# Sequence changes in a minibinder against Rhodococcus DNA gyrase/topoisomerase IV subunit A

The binder covered a mostly helical surface of Rhodococcus DNA gyrase/topoisomerase IV subunit A, where aromatic and aliphatic side chains lay among polar and charged ones. The target sequence may represent a single domain of that protein.

Target: MTSDQEQRLAILEAVQWAVDHPLDLVRIATDSDTESDAVSAIMRQSGLTEWQSEFCLSMPFRRLMRKNREQLAAELREVRKSMGQD

Starting binder (92 residues): SLEDKVNLSGEDFKEVDKVIEEVAKEAIKEEGDFSEEEIEELVPFVFKFGKIVALLTVLKKGITGLEGVKNYLKTPEYKDLLKLMVNLKIPQ

Predicted complex (target, then binder):
Amino acid sequence: MTSDQEQRLAILEAVQWAVDHPLDLVRIATDSDTESDAVSAIMRQSGLTEWQSEFCLSMPFRRLMRKNREQLAAELREVRKSMGQD
Amino acid sequence: SLEDKVNLSGEDFKEVDKVIEEVAKEAIKEEGDFSEEEIEELVPFVFKFGKIVALLTVLKKGITGLEGVKNYLKTPEYKDLLKLMVNLKIPQ
């Protein structure tokens, strides 16, 4: 029940970091020699878990557009609200 | 690893993987009108992260045994998580 919402939140929080820090994400990707190094750098800068940081790297570049920040914020508010009601 | 913590046999994980892949394909086909090429690109993405979140949920809920895990994987809630991943990867 609430654990399904927990994972939905974890996915959305990973994407939120990416869309809120697009220049950091691009810099990490271009500075890193391996995916492992990029994942580690994302973890350090974001506090995300390893799989969440991998998820950030898997997002298409168009997903970083500013318009997604407002939509994501709204979805995050909705998920957090529903977890508080549970 | 997450698989070690779930305490299932290797044969049981082969069956779990099969079910996750089937649900992933269902989620992809339900989420949008994707070309065959797009589906082939989406399956490994949805499977990888779908398995991670499935095992995290199974551990959190205390689900044990192959049948319990399979029952969770067939819930609409799990499929909705996979659909979210599909939409985030290729928005419709």

At the outset, binder helix 3 lay across target W51, E54 and F55 and reached S3, E6 and Q7 near the target's N terminus. Binder helix 5 ran from target D4 past R8, I11, L12 and V15 to S58 and M59. All structures and outcomes were computed rather than measured, with the effect of each change judged from how the modelled interface was rated. Each round modified binder residues in the baseline, the best design up to that point.

## 1. G10P

G10P improved predicted binding and was carried forward. Position 10, in binder helix 2, made no consistent target contact as glycine or proline. Elsewhere, binder N87 gained a hydrogen bond to target Q71, and binder P91 settled against target N68. Proline restricts the backbone and may have acted indirectly, but local contacts did not explain the gain.

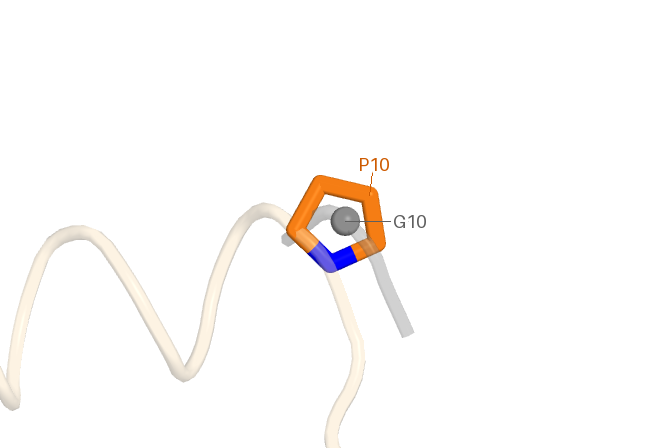
G10P, with no target residue near enough to draw; close-ups show the old side chain in gray, the new one in orange and target residues in blue. Here and below, any dashes link polar atoms that lie close in one sampled model; the discussion ignores those that don't recur across predictions.

## 2. L73V, E77K and L81N

Together, L73V, E77K and L81N sharply reduced predicted binding and were discarded. The variant could not be placed reliably on the target. In the baseline, L73 in helix 4 had no lasting target contact, while in helix 5 E77 rested on target D4 and L81 on Q7 and R8. The changes shortened one side chain, reversed a charge and made a hydrophobic contact residue polar, and this round could not separate their effects.

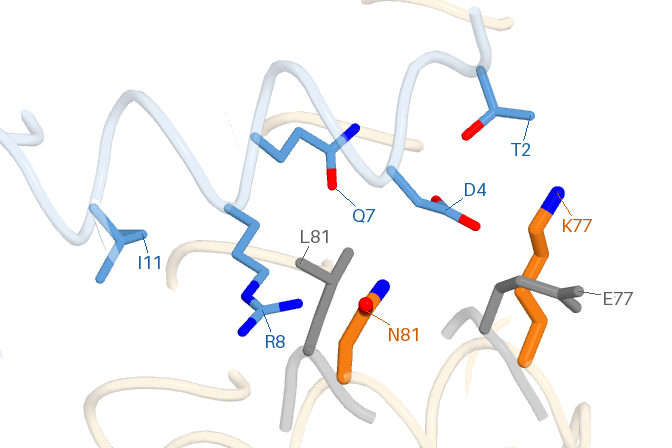
L81N and E77K, with target T2, D4, Q7, R8 and I11.

## 3. L81N

With L81N alone, predicted affinity was far lower, and the baseline was kept. Again, no dependable binding arrangement emerged. This change was therefore enough to produce a loss like that of round 2. In this baseline, leucine's contact with target Q7 and R8 apparently helped seat helix 5 in a way that the polar asparagine did not.

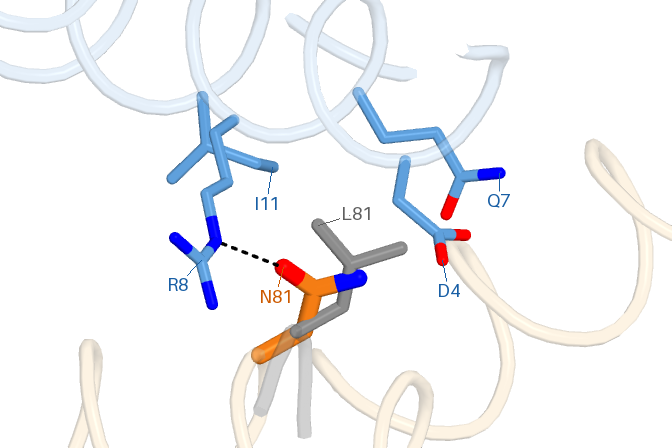
L81N, with target D4, Q7, R8 and I11.

## 4. K89Y

K89Y left predicted binding essentially unchanged and was not adopted. The lysine, at the end of helix 5, had hydrogen-bonded to the backbone of target S58, whereas the tyrosine lay against P60, a common pairing of an aromatic ring with proline. Binder F49 gained contact with S58, but binder N87 and P91 lost target Q71 and N68. The gains and losses may have cancelled.

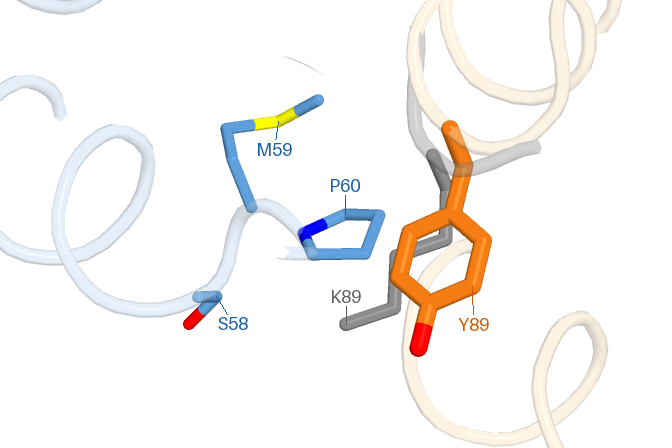
K89Y, with target S58, M59 and P60.

## 5. K60T, E77N and L88W

The variant carrying K60T, E77N and L88W was expected to be a weaker binder and was set aside. In helix 3, T60 still touched target S3 but lacked the lysine's salt bridge to E6. N77 added a hydrogen bond to target D4. In helix 5, L88 had rested on target V15 and F55; the larger tryptophan kept V15, left F55 and reached R63, N68, Q71, L72 and E75, hydrogen-bonding to E75. The new contacts may not have made up for the lost salt bridge and F55 packing, although no change was tested alone.

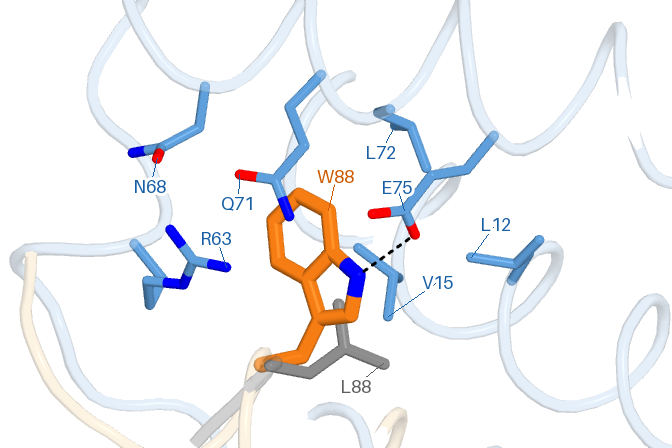
L88W, with target L12, V15, R63, N68, Q71, L72 and E75.

## 6. K48N

Predicted binding fell steeply with K48N, which was dropped. K48, in helix 3, had only grazed target E35 and E54, yet without it the binder had no well-defined position on the target. Such marginal contacts hardly explained the loss. The lysine's positive charge may have complemented these glutamates at a distance, or asparagine, a poorer helix former, may have disturbed the helix.

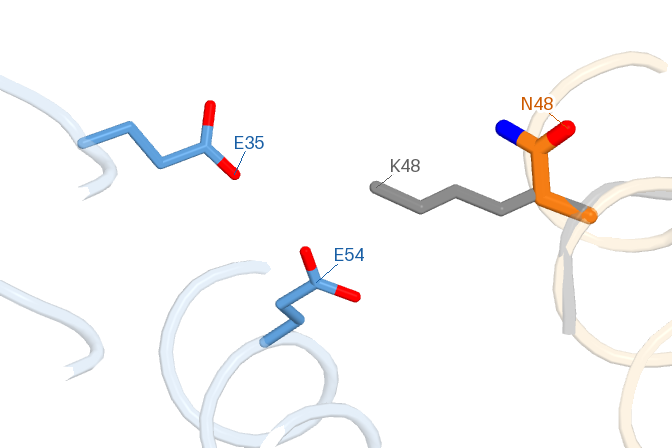
K48N overlaid on the baseline's pose, with target E35 and E54.

## 7. K61L

The K61L variant was predicted to bind more weakly and was not kept. Both side chains at this helix 3 position touched target S3, but the more distant contacts of binder N87 with Q71 and P91 with N68 disappeared. A hydrophobic leucine probably suited the polar surroundings of S3 and D4 less well than lysine did.

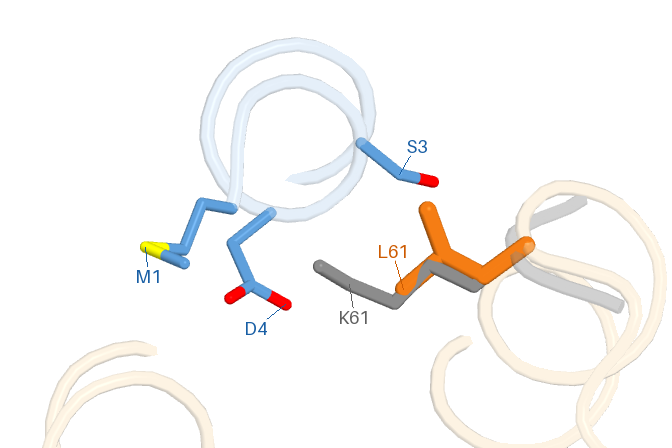
K61L, with target M1, S3 and D4.

## 8. F49W

F49W greatly lowered predicted affinity, so phenylalanine stayed. F49, in helix 3, had lain on target E54 and F55, and tryptophan extended this to W51 and S58. However, binder F45 lost target M59, binder M85 lost F55, and binder N87 lost its hydrogen bond to Q71. The bulkier ring appeared to make its extra contacts at the expense of its neighbours' hydrophobic packing.

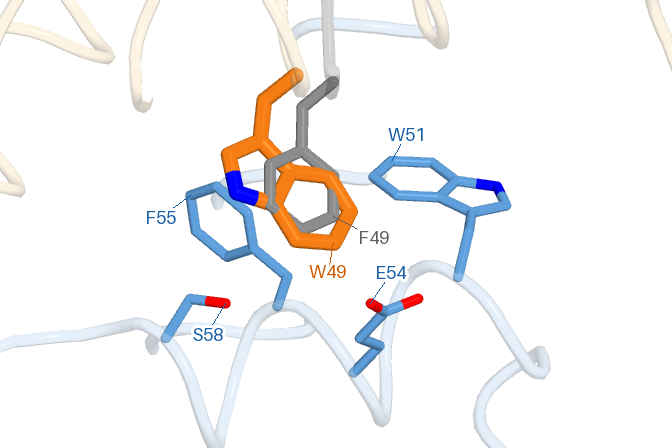
F49W, with target W51, E54, F55 and S58.

## 9. L56N, K89Y and I90Y

Combining L56N, K89Y and I90Y gave higher predicted affinity, and all three entered the baseline. In helix 3, L56 had leaned on target Q7 and W51, whereas N56 hydrogen-bonded to Q7, amide to amide. Y89 gave up the lysine's bond to target S58 for contact with P60 and a backbone hydrogen bond to R62. In the following loop, I90 had made no consistent contact, but Y90 lay against target R62 and hydrogen-bonded to it. K89Y alone had been neutral, suggesting that the gain needed at least one of the other changes.

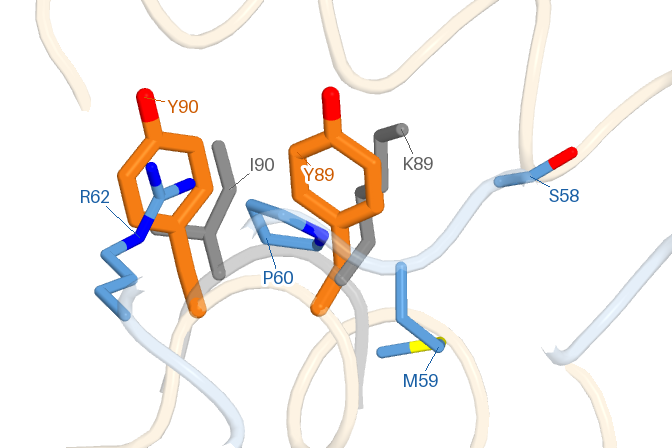
K89Y and I90Y, with target S58, M59, P60 and R62.

## 10. E77R

Predicted binding was about the same with E77R, and glutamate was retained. The arginine preserved the contact with target D4 and added a salt bridge to it. Although the charges were now complementary, salt bridges at an interface rim compete with water and often contribute little, which may have been the case here.

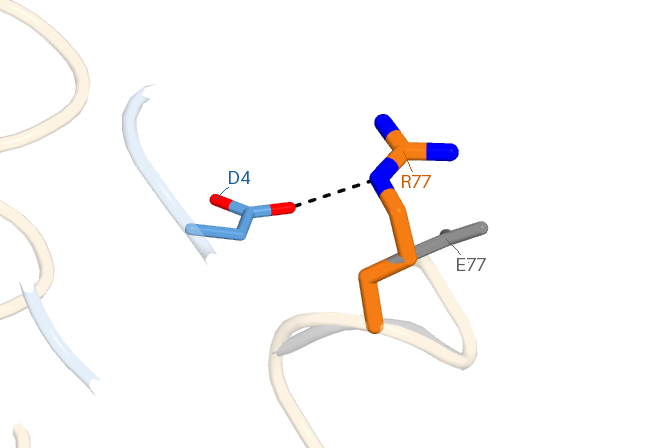
E77R, with target D4.

## 11. Y90W

Y90W made no appreciable difference to predicted affinity and was not taken forward. Tryptophan still lay against target R62 but lacked the tyrosine's hydrogen bond, and binder L88 lost contact with F55. Either aromatic ring seemed an adequate partner for the arginine, suggesting that the hydrogen bond was dispensable.

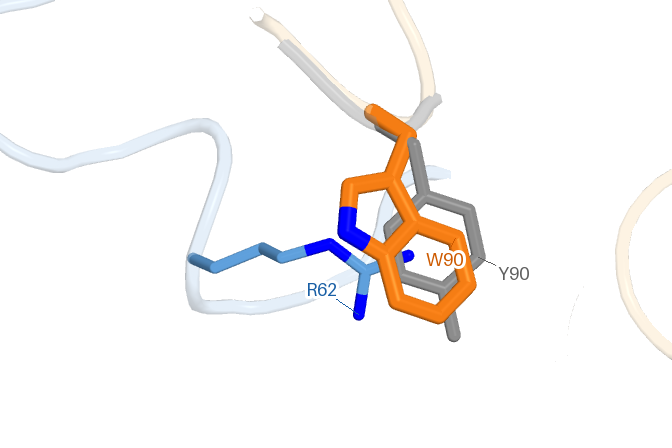
Y90W, with target R62.

## 12. F49Y, N56L and Y72E

With F49Y, N56L and Y72E, the design was expected to be a much weaker binder, and the baseline stood. Y49 hydrogen-bonded to target S58 and the E54 backbone, while L56 traded the hydrogen bond to Q7 for its original packing on Q7 and W51. In helix 4, Y72 had touched and hydrogen-bonded to target D4; E72 instead placed a negative charge beside it, and binder E77 also sat unfavourably close. As with F49W, binder F45 lost M59 and binder M85 lost F55. Charge repulsion and disturbed packing were both plausible causes, but neither was isolated.

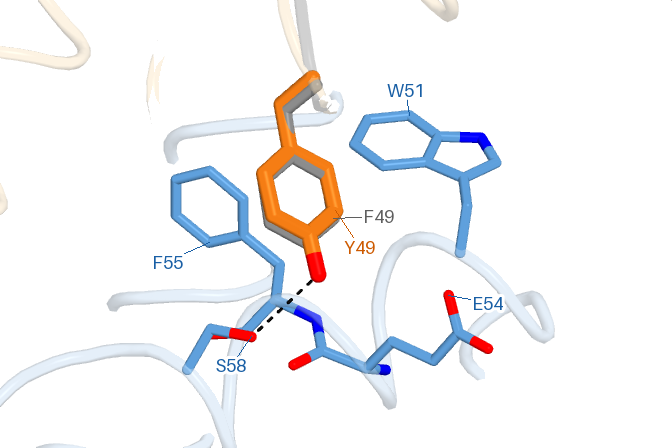
F49Y, with target W51, E54, F55 and S58.

## 13. P91L

P91L reduced predicted binding and was rejected. Leucine, like proline, touched target N68 from the binder's C-terminal loop, but binder F45 lost contact with M59. The local contacts offered little explanation; proline's rigidity may have helped hold the loop in place.

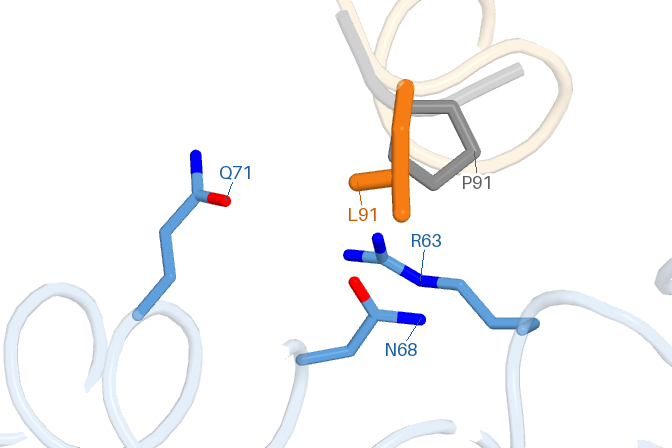
P91L, with target R63, N68 and Q71.

## 14. L84I

The L84I variant was predicted to bind far more weakly, so leucine remained. From helix 5, L84 had reached target R8, I11 and L12, whereas isoleucine met only R8. Binder K61 and E77 also lost target S3 and D4, respectively. Isoleucine is the same size as leucine but branches closer to the backbone, which probably kept it from filling the hydrophobic patch at I11 and L12.

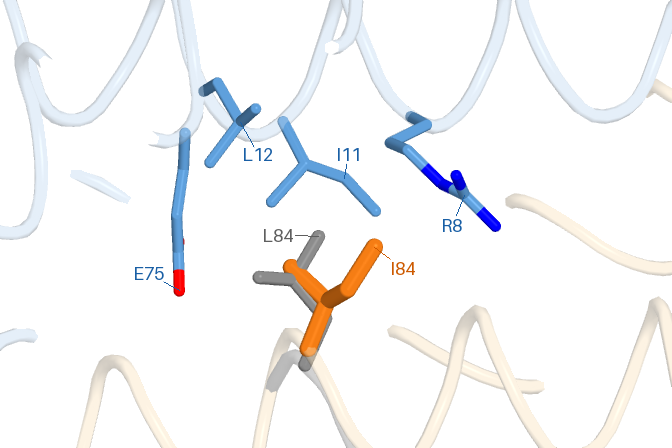
L84I, with target R8, I11, L12 and E75.

## 15. L81N

Applied to the current baseline, L81N improved predicted binding and was adopted. L81 had rested on target D4, Q7 and R8. Asparagine stayed against R8 and hydrogen-bonded both to it and to the D4 backbone. Nearby, binder N56 packed against Q7, and binder V53 shifted from W51 to I11.

The same change had been strongly unfavourable in round 3, before L56N, K89Y and I90Y were present. Those changes may have secured the binder well enough for N81 to form its hydrogen bonds, with N56 taking over at Q7, although which of them mattered was not established.

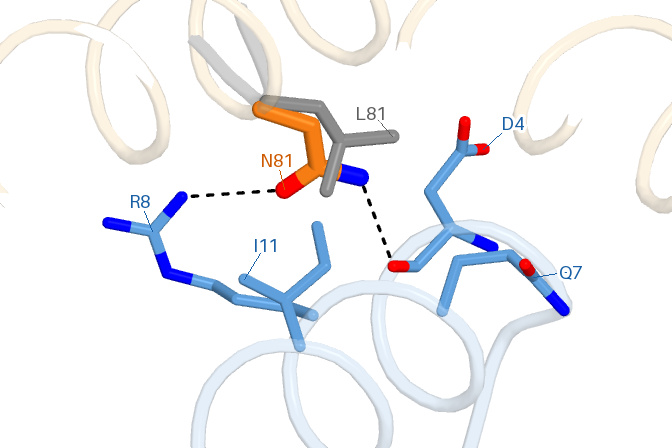
L81N, with target D4, Q7, R8 and I11.

## 16. K61Q

K61Q had little effect on predicted binding, and lysine was kept. Glutamine maintained the contact with target S3 but lacked the salt bridge that K61 made to D4 in this baseline. Alongside the loss with leucine in round 7, this suggested that polarity mattered more here than positive charge.

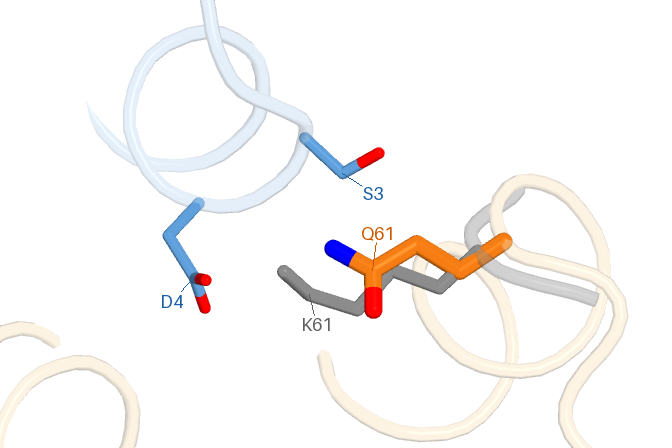
K61Q, with target S3 and D4.

## What the predictions favored

The best design came from round 15 and carried G10P, L56N, L81N, K89Y and I90Y. It was predicted to bind far more tightly than the starting binder, with a confidently modelled interface.

Final binder: SLEDKVNLSPEDFKEVDKVIEEVAKEAIKEEGDFSEEEIEELVPFVFKFGKIVALNTVLKKGITGLEGVKNYLKTPEYKDNLKLMVNLYYPQ

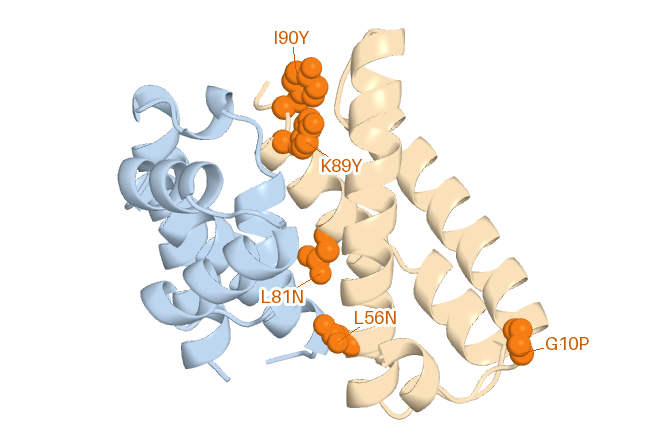
The final complex, with the target in pale blue, the binder in pale orange and side chains that differ from the start as orange spheres.

The predictions favored a closely fitted hydrophobic centre. Binder F45, F49, I52, V53, L84, M85 and L88 covered target I11, L12, V15, W51, F55 and M59. Shape mattered, with leucine preferred to isoleucine at 84 and phenylalanine to tryptophan at 49.

Around the target's N terminus, polar partners were favored: binder N56 for Q7, K60 for E6, Y72 for D4, and lysine or glutamine at 61 beside S3. Asparagine at 81 suited target D4 and R8, but only once N56, Y89 and Y90 were in place. At the other end, the favored design set Y89 against target P60 and an aromatic residue at 90 against R62, and kept P91. Binder K48 and P10 were also preferred despite little or no direct contact.

The predictions argued against extra bulk at 49, a β-branched isoleucine at 84, leucine at 61 or 91, and asparagine at 48. Glutamate at 72, tyrosine at 49, threonine at 60 and tryptophan at 88 were suspect, though each appeared only in combination. Added contacts or an extra salt bridge did not by themselves raise predicted affinity, and a change's effect could reverse when the rest of the binder differed.